Researcher: An exposed strand offers backbone groups that need hydrogen-bond partners, beside greasy side chains that need cover. How can a small protein satisfy both? Our site lies on an Acetobacter protein containing an autotransporter heptosyltransferase TibC/BAHTCr-like N-terminal domain.

The target sequence is: MTEQTTVTNTQANQSKPAQTPPYPTAAALPTQQAPKNIRFDFNEGCRVHLPLLEETEGTWRIELTDLDTGNILFAQAGLSQALVRSSKRWYVRFGITVWQDHTAEDGKVTSTQVFSHAYDSKDKQVLIIFPVGTLGDTLAWVPYATRFAEVRQARVTCAMSELLIPLFQNAYPHINFVTHDDVRTNKLTEQAYATYYLGLFFDDAACDWQPSDFRLVGIA

The starting 65-residue minibinder is: DDDLSALEAAARAALKRYGAEDFEVDDDGIYIRLDDDDDGRYVEIFYDGMWIIITIADFDRLFRR

Backbone model:
């Protein structure tokens, strides 16, 4: 279950959704373990949790990169504790690097890399959620999910409306098709290496329904 | 409490410095979230597609100039 701290938003009452989205969402905290009690995942963007360091333990330095371009997407040093998240519309193959920095009395910084992960979905469980859409929309988008499975060699599970599943499961026997309720009941967002939306989803930052970023599939 | 007043003032200064309007979240928005279940008061910063939750102490050291 996703736990959310309440944000006071009195001028933008329109920014409060009336109800929980009709599709499953990610857990509140990243689901994968890394050294030094760091947690990370690729559920609804890239997420990295840096646990509290005591003053004698130094500070965190973190860098997120786009592995396809080499661009640095985010860099911050001097953190004692943090939760870092990318936009959930970003379907980027992320590089994560974390250092533990110690600053000496003379101001010299000694950096030790304590964690590094390059996104690689090969042989990983990837959950692709079709949040809302008509039959026509789903027909248009399902081929992108199957191509993702082929190109990335990922073990893909597609979640969609129960009524739509019979249309696809015989045609795509290598894809595991489930309902949105199956995702919730079996906590599949907690088990997946990555979770993506294909189609229209509610974007909390925009407080509105937004289309997916189709860079994930690389096909227009 | 004096601590709550200072925190509110820092939050308003941060929102103004980063160009955020009160109670509006955008790419430059910053706001404070207080939680009764922990001893931490945290600053949430949303900027350029990134969302960062850090401690007040880190915020003061890193971003208040």

Modeller: Every structure and outcome here is computed, and none is measured. The binder lays its fourth strand alongside the target's, with G49, W51 and I53 making backbone hydrogen bonds to target S87, R85 and L83. Binder M50 and I52 cover target F74, while the second helix meets target G78 to S80. This is our first baseline.

Researcher: What happens with D to M at position 48 and I to H at position 54? The binder's loop residue D48 grazes target W90, and its strand residue I54 brushes L79, Q81 and A82.

Modeller: Predicted affinity falls sharply, and no reliable pose emerges. Polar histidine may suit the pairing strand less than isoleucine, but such light contacts explain little.

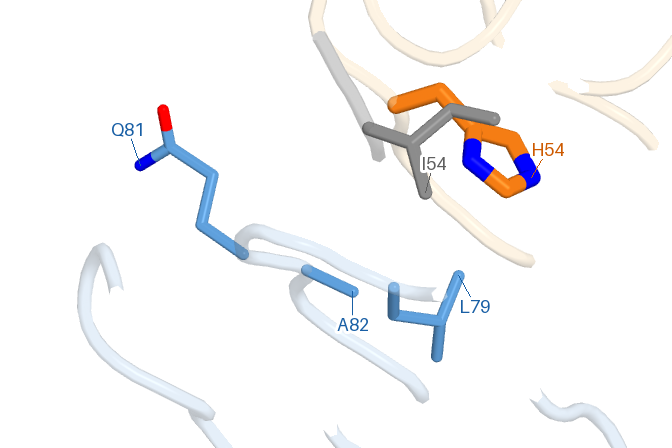
I to H at binder position 54 near target L79, Q81 and A82, with the old side chain gray, the new one orange and target residues blue. Here and below, any dashes link polar atoms that lie close in one sampled model; the discussion ignores those that don't recur across predictions.

Researcher: Consider I to Y at position 52 with D to Q at position 58. Binder I52 rests against target F74 and V84. D58, in the second helix, touches L79 and hydrogen-bonds to S80, including its backbone.

Modeller: The pair is predicted to destabilize the complex greatly, leaving the placement uncertain. Tyrosine may crowd the hydrophobic patch, or the longer glutamine may miss S80.

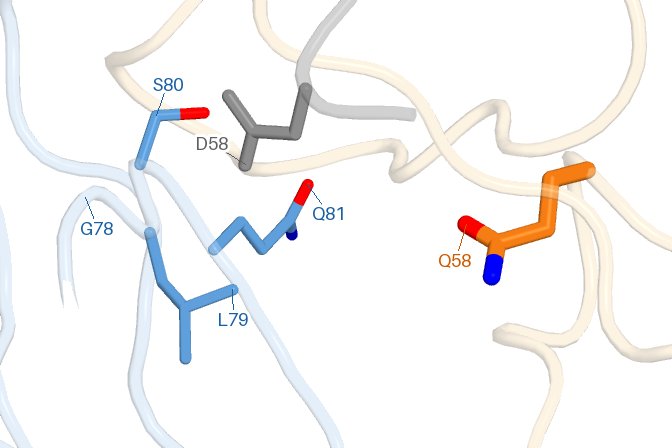
D to Q at binder position 58, laid onto the earlier pose, near target G78 to Q81.

Researcher: And D to L at position 22, a loop site away from the target, with D to G at position 58, the S80 partner?

Modeller: That is predicted to be about neutral, so the baseline stays. L22 remains free, and G58 only skims S80. The binder resettles, bringing I54 against target A82 and T55 against Q81, with a new backbone hydrogen bond. Those gains may offset the lost aspartate bonds.

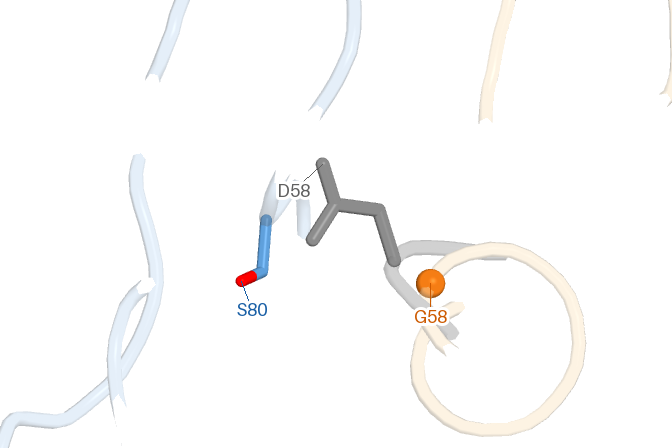
D to G at binder position 58 beside target S80, with the old binder laid onto the new pose.

Researcher: What about G to L at position 49 and M to W at position 50? Binder G49 bonds to the target's S87 backbone, and M50 lies against F74 and S86.

Modeller: The design underperforms in silico, with no dependable pose. Glycine permits turns that leucine resists, and rigid tryptophan may not fit where methionine bends.

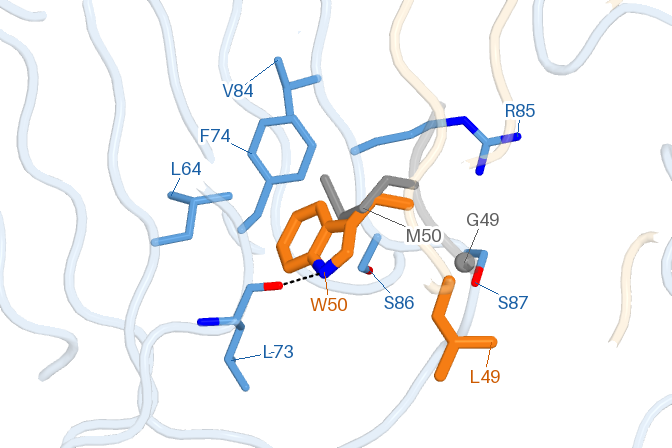
G to L at binder position 49 and M to W at 50, near target F74, S86 and S87.

Researcher: Take L to R at position 34 and L to Y at position 62. Binder L34, in the second strand, has no lasting target contact, while helical L62 leans on target G78.

Modeller: Predicted affinity decreases steeply, and the docking is unresolved. Arginine could disturb the binder's own fold, or tyrosine could sit poorly against the target backbone.

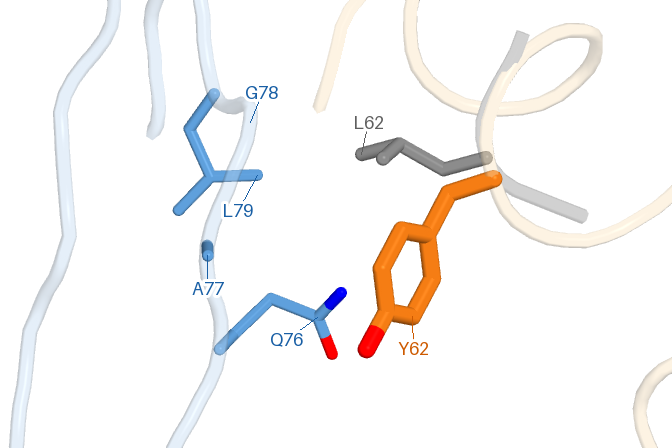
L to Y at binder position 62, near target Q76 to L79.

Researcher: How about R to H at position 33 and I to V at position 53? Binder R33, in the second strand, is off the interface. I53 touches target L83 and pairs with its backbone.

Modeller: Predicted affinity is essentially unchanged, and the baseline holds. Despite some repositioning, V53 keeps both interactions and H33 makes none. Valine, also branched and comfortable in strands, plausibly does the same job.

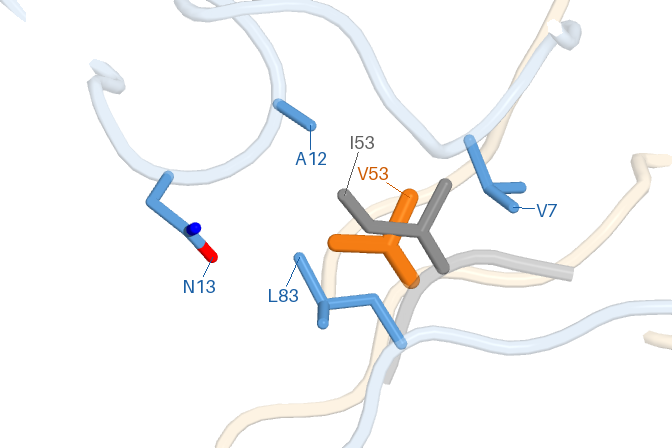
I to V at binder position 53, near target V7 and L83.

Researcher: Suppose we combine F to W at position 46 with D to N at position 58. Binder F46, in the third strand, touches target A205, and D58 holds S80.

Modeller: This is predicted to be strongly deleterious, without a trustworthy pose. Asparagine keeps aspartate's size but may bond less well to S80. Tryptophan's bulk is an equally possible cause.

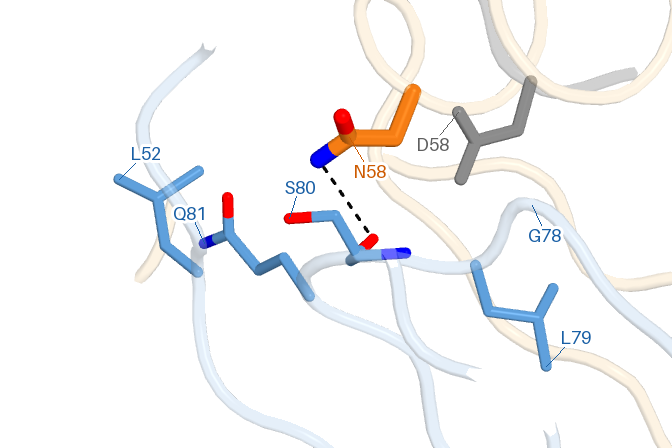
D to N at binder position 58, near target G78 to Q81.

Researcher: What of E to A at position 24, a first-strand site clear of the target, and I to R at position 52, over target F74 and V84?

Modeller: Predicted affinity falls, and the binder finds no convincing position. A charge on that hydrophobic patch is the likelier cost, though the replacements are not separated.

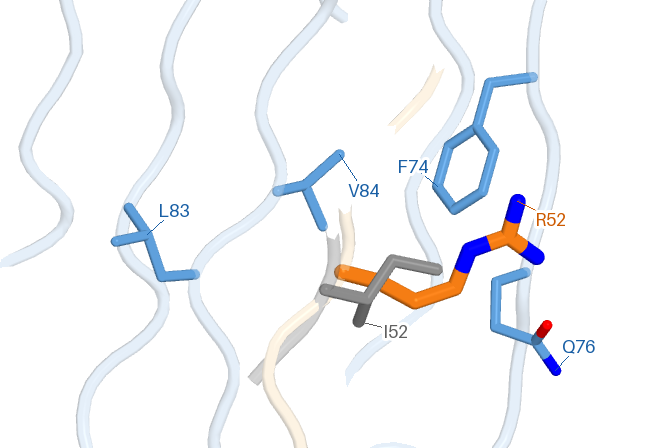
I to R at binder position 52, near target F74, Q76 and V84.

Researcher: Now R to G at position 33 and Y to F at position 42? Neither of these binder strand residues keeps contact with the target.

Modeller: They are predicted to destabilize the complex, and its geometry is doubtful. Contacts offer no explanation, though glycine may loosen a strand that tolerates histidine.

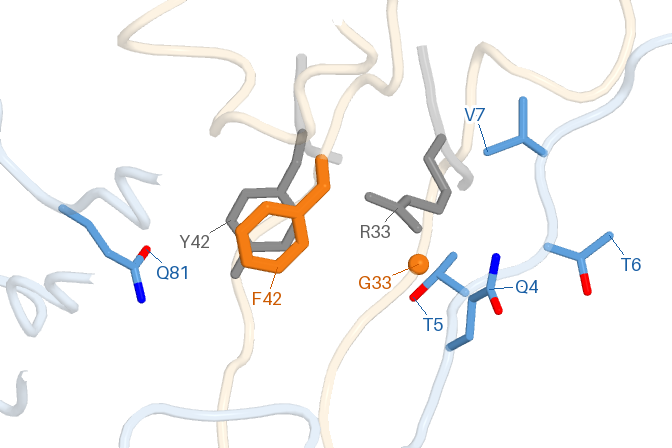
R to G at binder position 33 and Y to F at 42, laid onto the earlier pose, near target Q4 to V7 and Q81.

Researcher: What follows from A to S at position 20 and D to R at position 27? These binder residues, in a loop and the first strand, also lie off the interface.

Modeller: Predicted affinity rises, and this design becomes the baseline. The binder adjusts its seat, yet neither new residue engages the target. The effect may be indirect, perhaps through easing the binder's heavy negative charge.

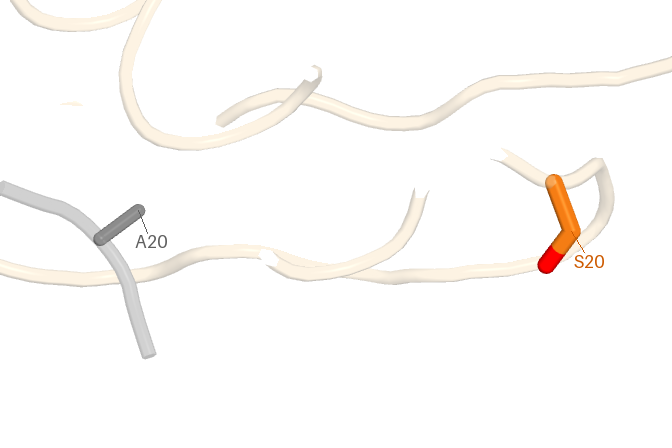
A to S at binder position 20, with the old binder laid onto the new pose and no target residue close enough to draw.

Researcher: With S20 and R27 carried forward, consider D to S at position 48 and L to Q at position 62. The old residues graze target W90 and rest on G78, respectively.

Modeller: This underperforms the baseline in silico. In an altered pose, S48 leaves W90, while Q62 hydrogen-bonds to target Q76 and the A77 backbone. Exposed hydrogen bonds compete with water, so they may not repay the loss of leucine's packing.

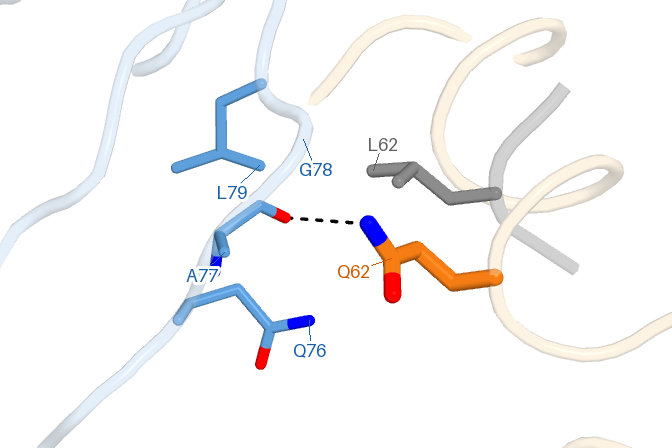
L to Q at binder position 62, near target Q76, A77 and G78.

Researcher: And I to V at position 52 with D to Q at position 58? Binder I52 now covers target F74, L79 and V84, and D58 still bonds to S80.

Modeller: The predicted affinity decrease is large, with no credible pose. Valine may underfill the patch, but Q58 appears in both this design and an earlier steep decline, making it a suspect.

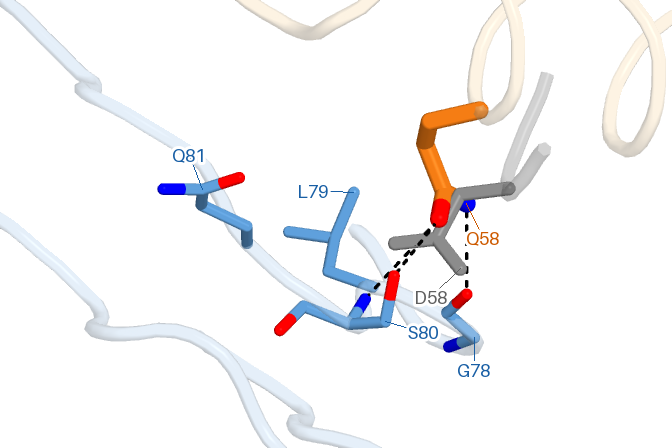
D to Q at binder position 58, beside target L79 and S80.

Researcher: What about M to T at position 50 and D to L at position 58? Binder M50 now spans target L64, F74, R85 and S86, while D58 meets L79 and S80.

Modeller: The combination is predicted to be highly deleterious, and the arrangement is uncertain. Threonine probably lacks methionine's reach, and leucine's side chain cannot hydrogen-bond to S80.

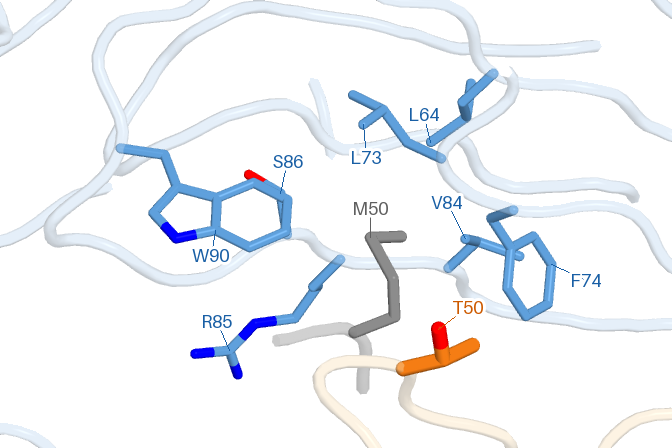
M to T at binder position 50, laid onto the earlier pose, near target L64, F74 and S86.

Researcher: Take D to F at position 58 and R to E at position 61. These helix residues bond to target S80 and the G78 backbone, respectively.

Modeller: Predicted affinity falls a long way, and no clear pose remains. Phenylalanine adds bulk without a polar group, and glutamate cannot donate a hydrogen bond as arginine does, so both helix attachments may be lost.

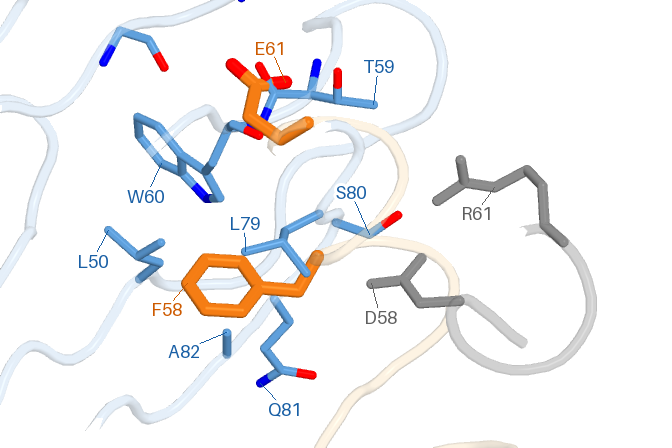
D to F at binder position 58 and R to E at 61, laid onto the earlier pose, near target L79 to A82.

Researcher: How do I to L at position 53 and I to N at position 54 fare? Binder I53 pairs with target L83, and I54 now sits against A82.

Modeller: They underperform badly in silico, with the docking in doubt. Both new residues favor strands less than isoleucine, which may weaken the paired edge.

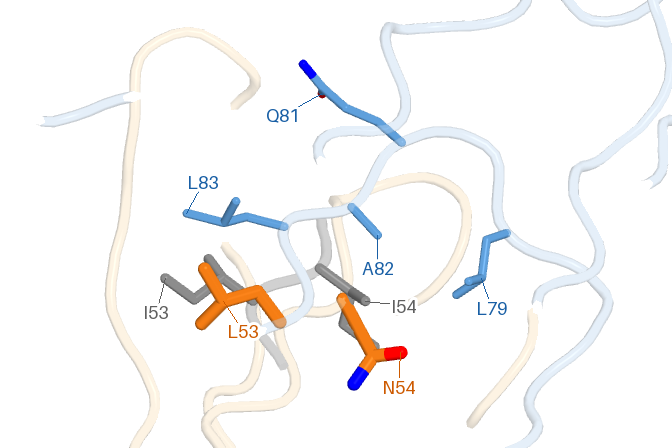
I to L at binder position 53 and I to N at 54, laid onto the earlier pose, near target A82 and L83.

Researcher: Consider I to V at position 53, the partner of target L83, with R to Y at position 61, which bonds to the G78 backbone.

Modeller: This is predicted to destabilize the complex severely, and no pose is dependable. V53 is tolerated in the earlier background, so suspicion falls on Y61, which may not reproduce arginine's bond.

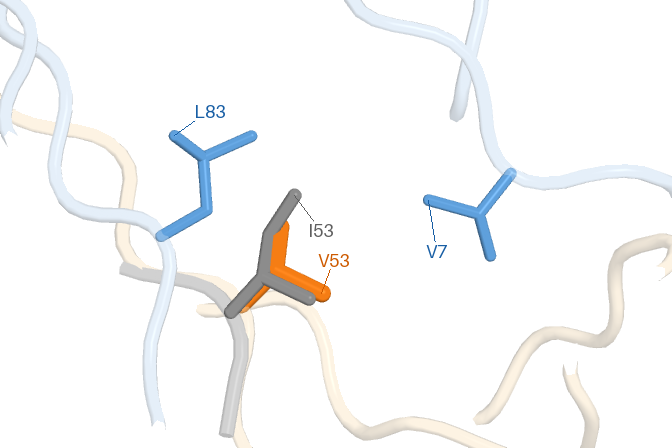
I to V at binder position 53, near target V7 and L83.

Researcher: What about F to E at position 46 and I to L at position 52? Binder F46 has no lasting target contact in this baseline, and I52 covers F74, L79 and V84.

Modeller: The design outperforms the baseline by a wide margin in silico and replaces it. E46 stays off the target, while L52 meets F74, Q76 and L79. The binder repositions so that its S5 touches target A75 and bonds to that backbone, and its E8 bonds to Q76. Leucine's different branching may permit this fit, but E46 could also contribute.

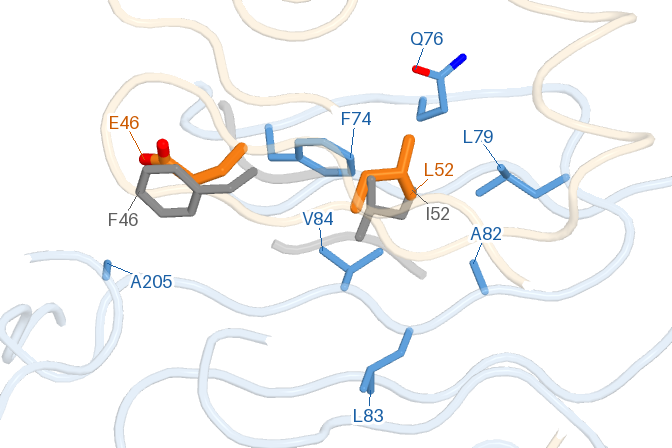
I to L at binder position 52 and F to E at 46, with target F74, Q76, L79 and A205.

Researcher: Keeping E46 and L52, what about D to E at position 26 and I to E at position 53? Binder D26, in the first strand, is off the interface. I53 touches target V7 and L83.

Modeller: Predicted affinity decreases. E26 brushes target T6 and T10, and E53 keeps its L83 interactions but loses V7. As the binder moves, its S5 leaves target A75 and its L7 leaves F74. Glutamate probably suits these greasy neighbors poorly, even with backbone pairing intact.

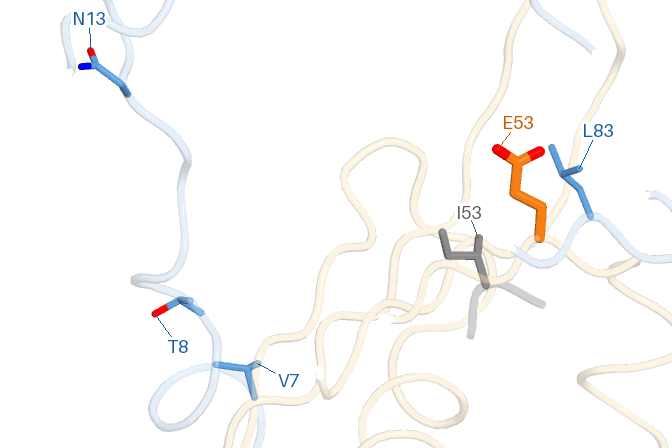
I to E at binder position 53, near target V7 and L83.

Researcher: Which design comes out best overall?

Modeller: The one carrying S20, R27, E46 and L52. Its predicted affinity is far above the start's, and its modelled interface is confident.

Its sequence is: DDDLSALEAAARAALKRYGSEDFEVDRDGIYIRLDDDDDGRYVEIEYDGMWLIITIADFDRLFRR

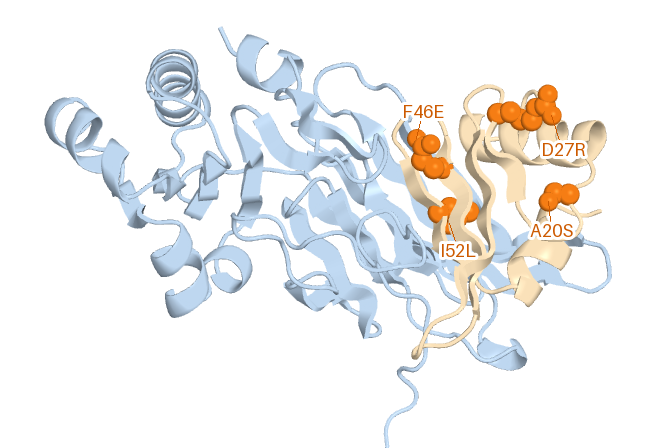
The whole final complex, with the target pale blue, the binder pale orange and side chains that differ from the start as orange spheres.

Researcher: So what does this target want from a binder?

Modeller: The predictions favor backbone pairing from binder G49, W51 and I53 to target S87, R85 and L83. Around target F74, they favor flexible methionine at binder position 50 and leucine at 52, joined by L7, with S5 and E8 bonding nearby. Positions 53 and 54 suit branched hydrophobic residues. The second helix does well with D58 at target S80, and R61 and L62 at G78, although glycine at 58 is tolerated alongside new contacts.

Since replacements come in pairs, individual preferences remain inferences. The predictions generally argue against charged or polar side chains at 52 to 54, aromatic bulk at 50, 52, 58, 61 and 62, and trading hydrophobic cover for exposed hydrogen bonds.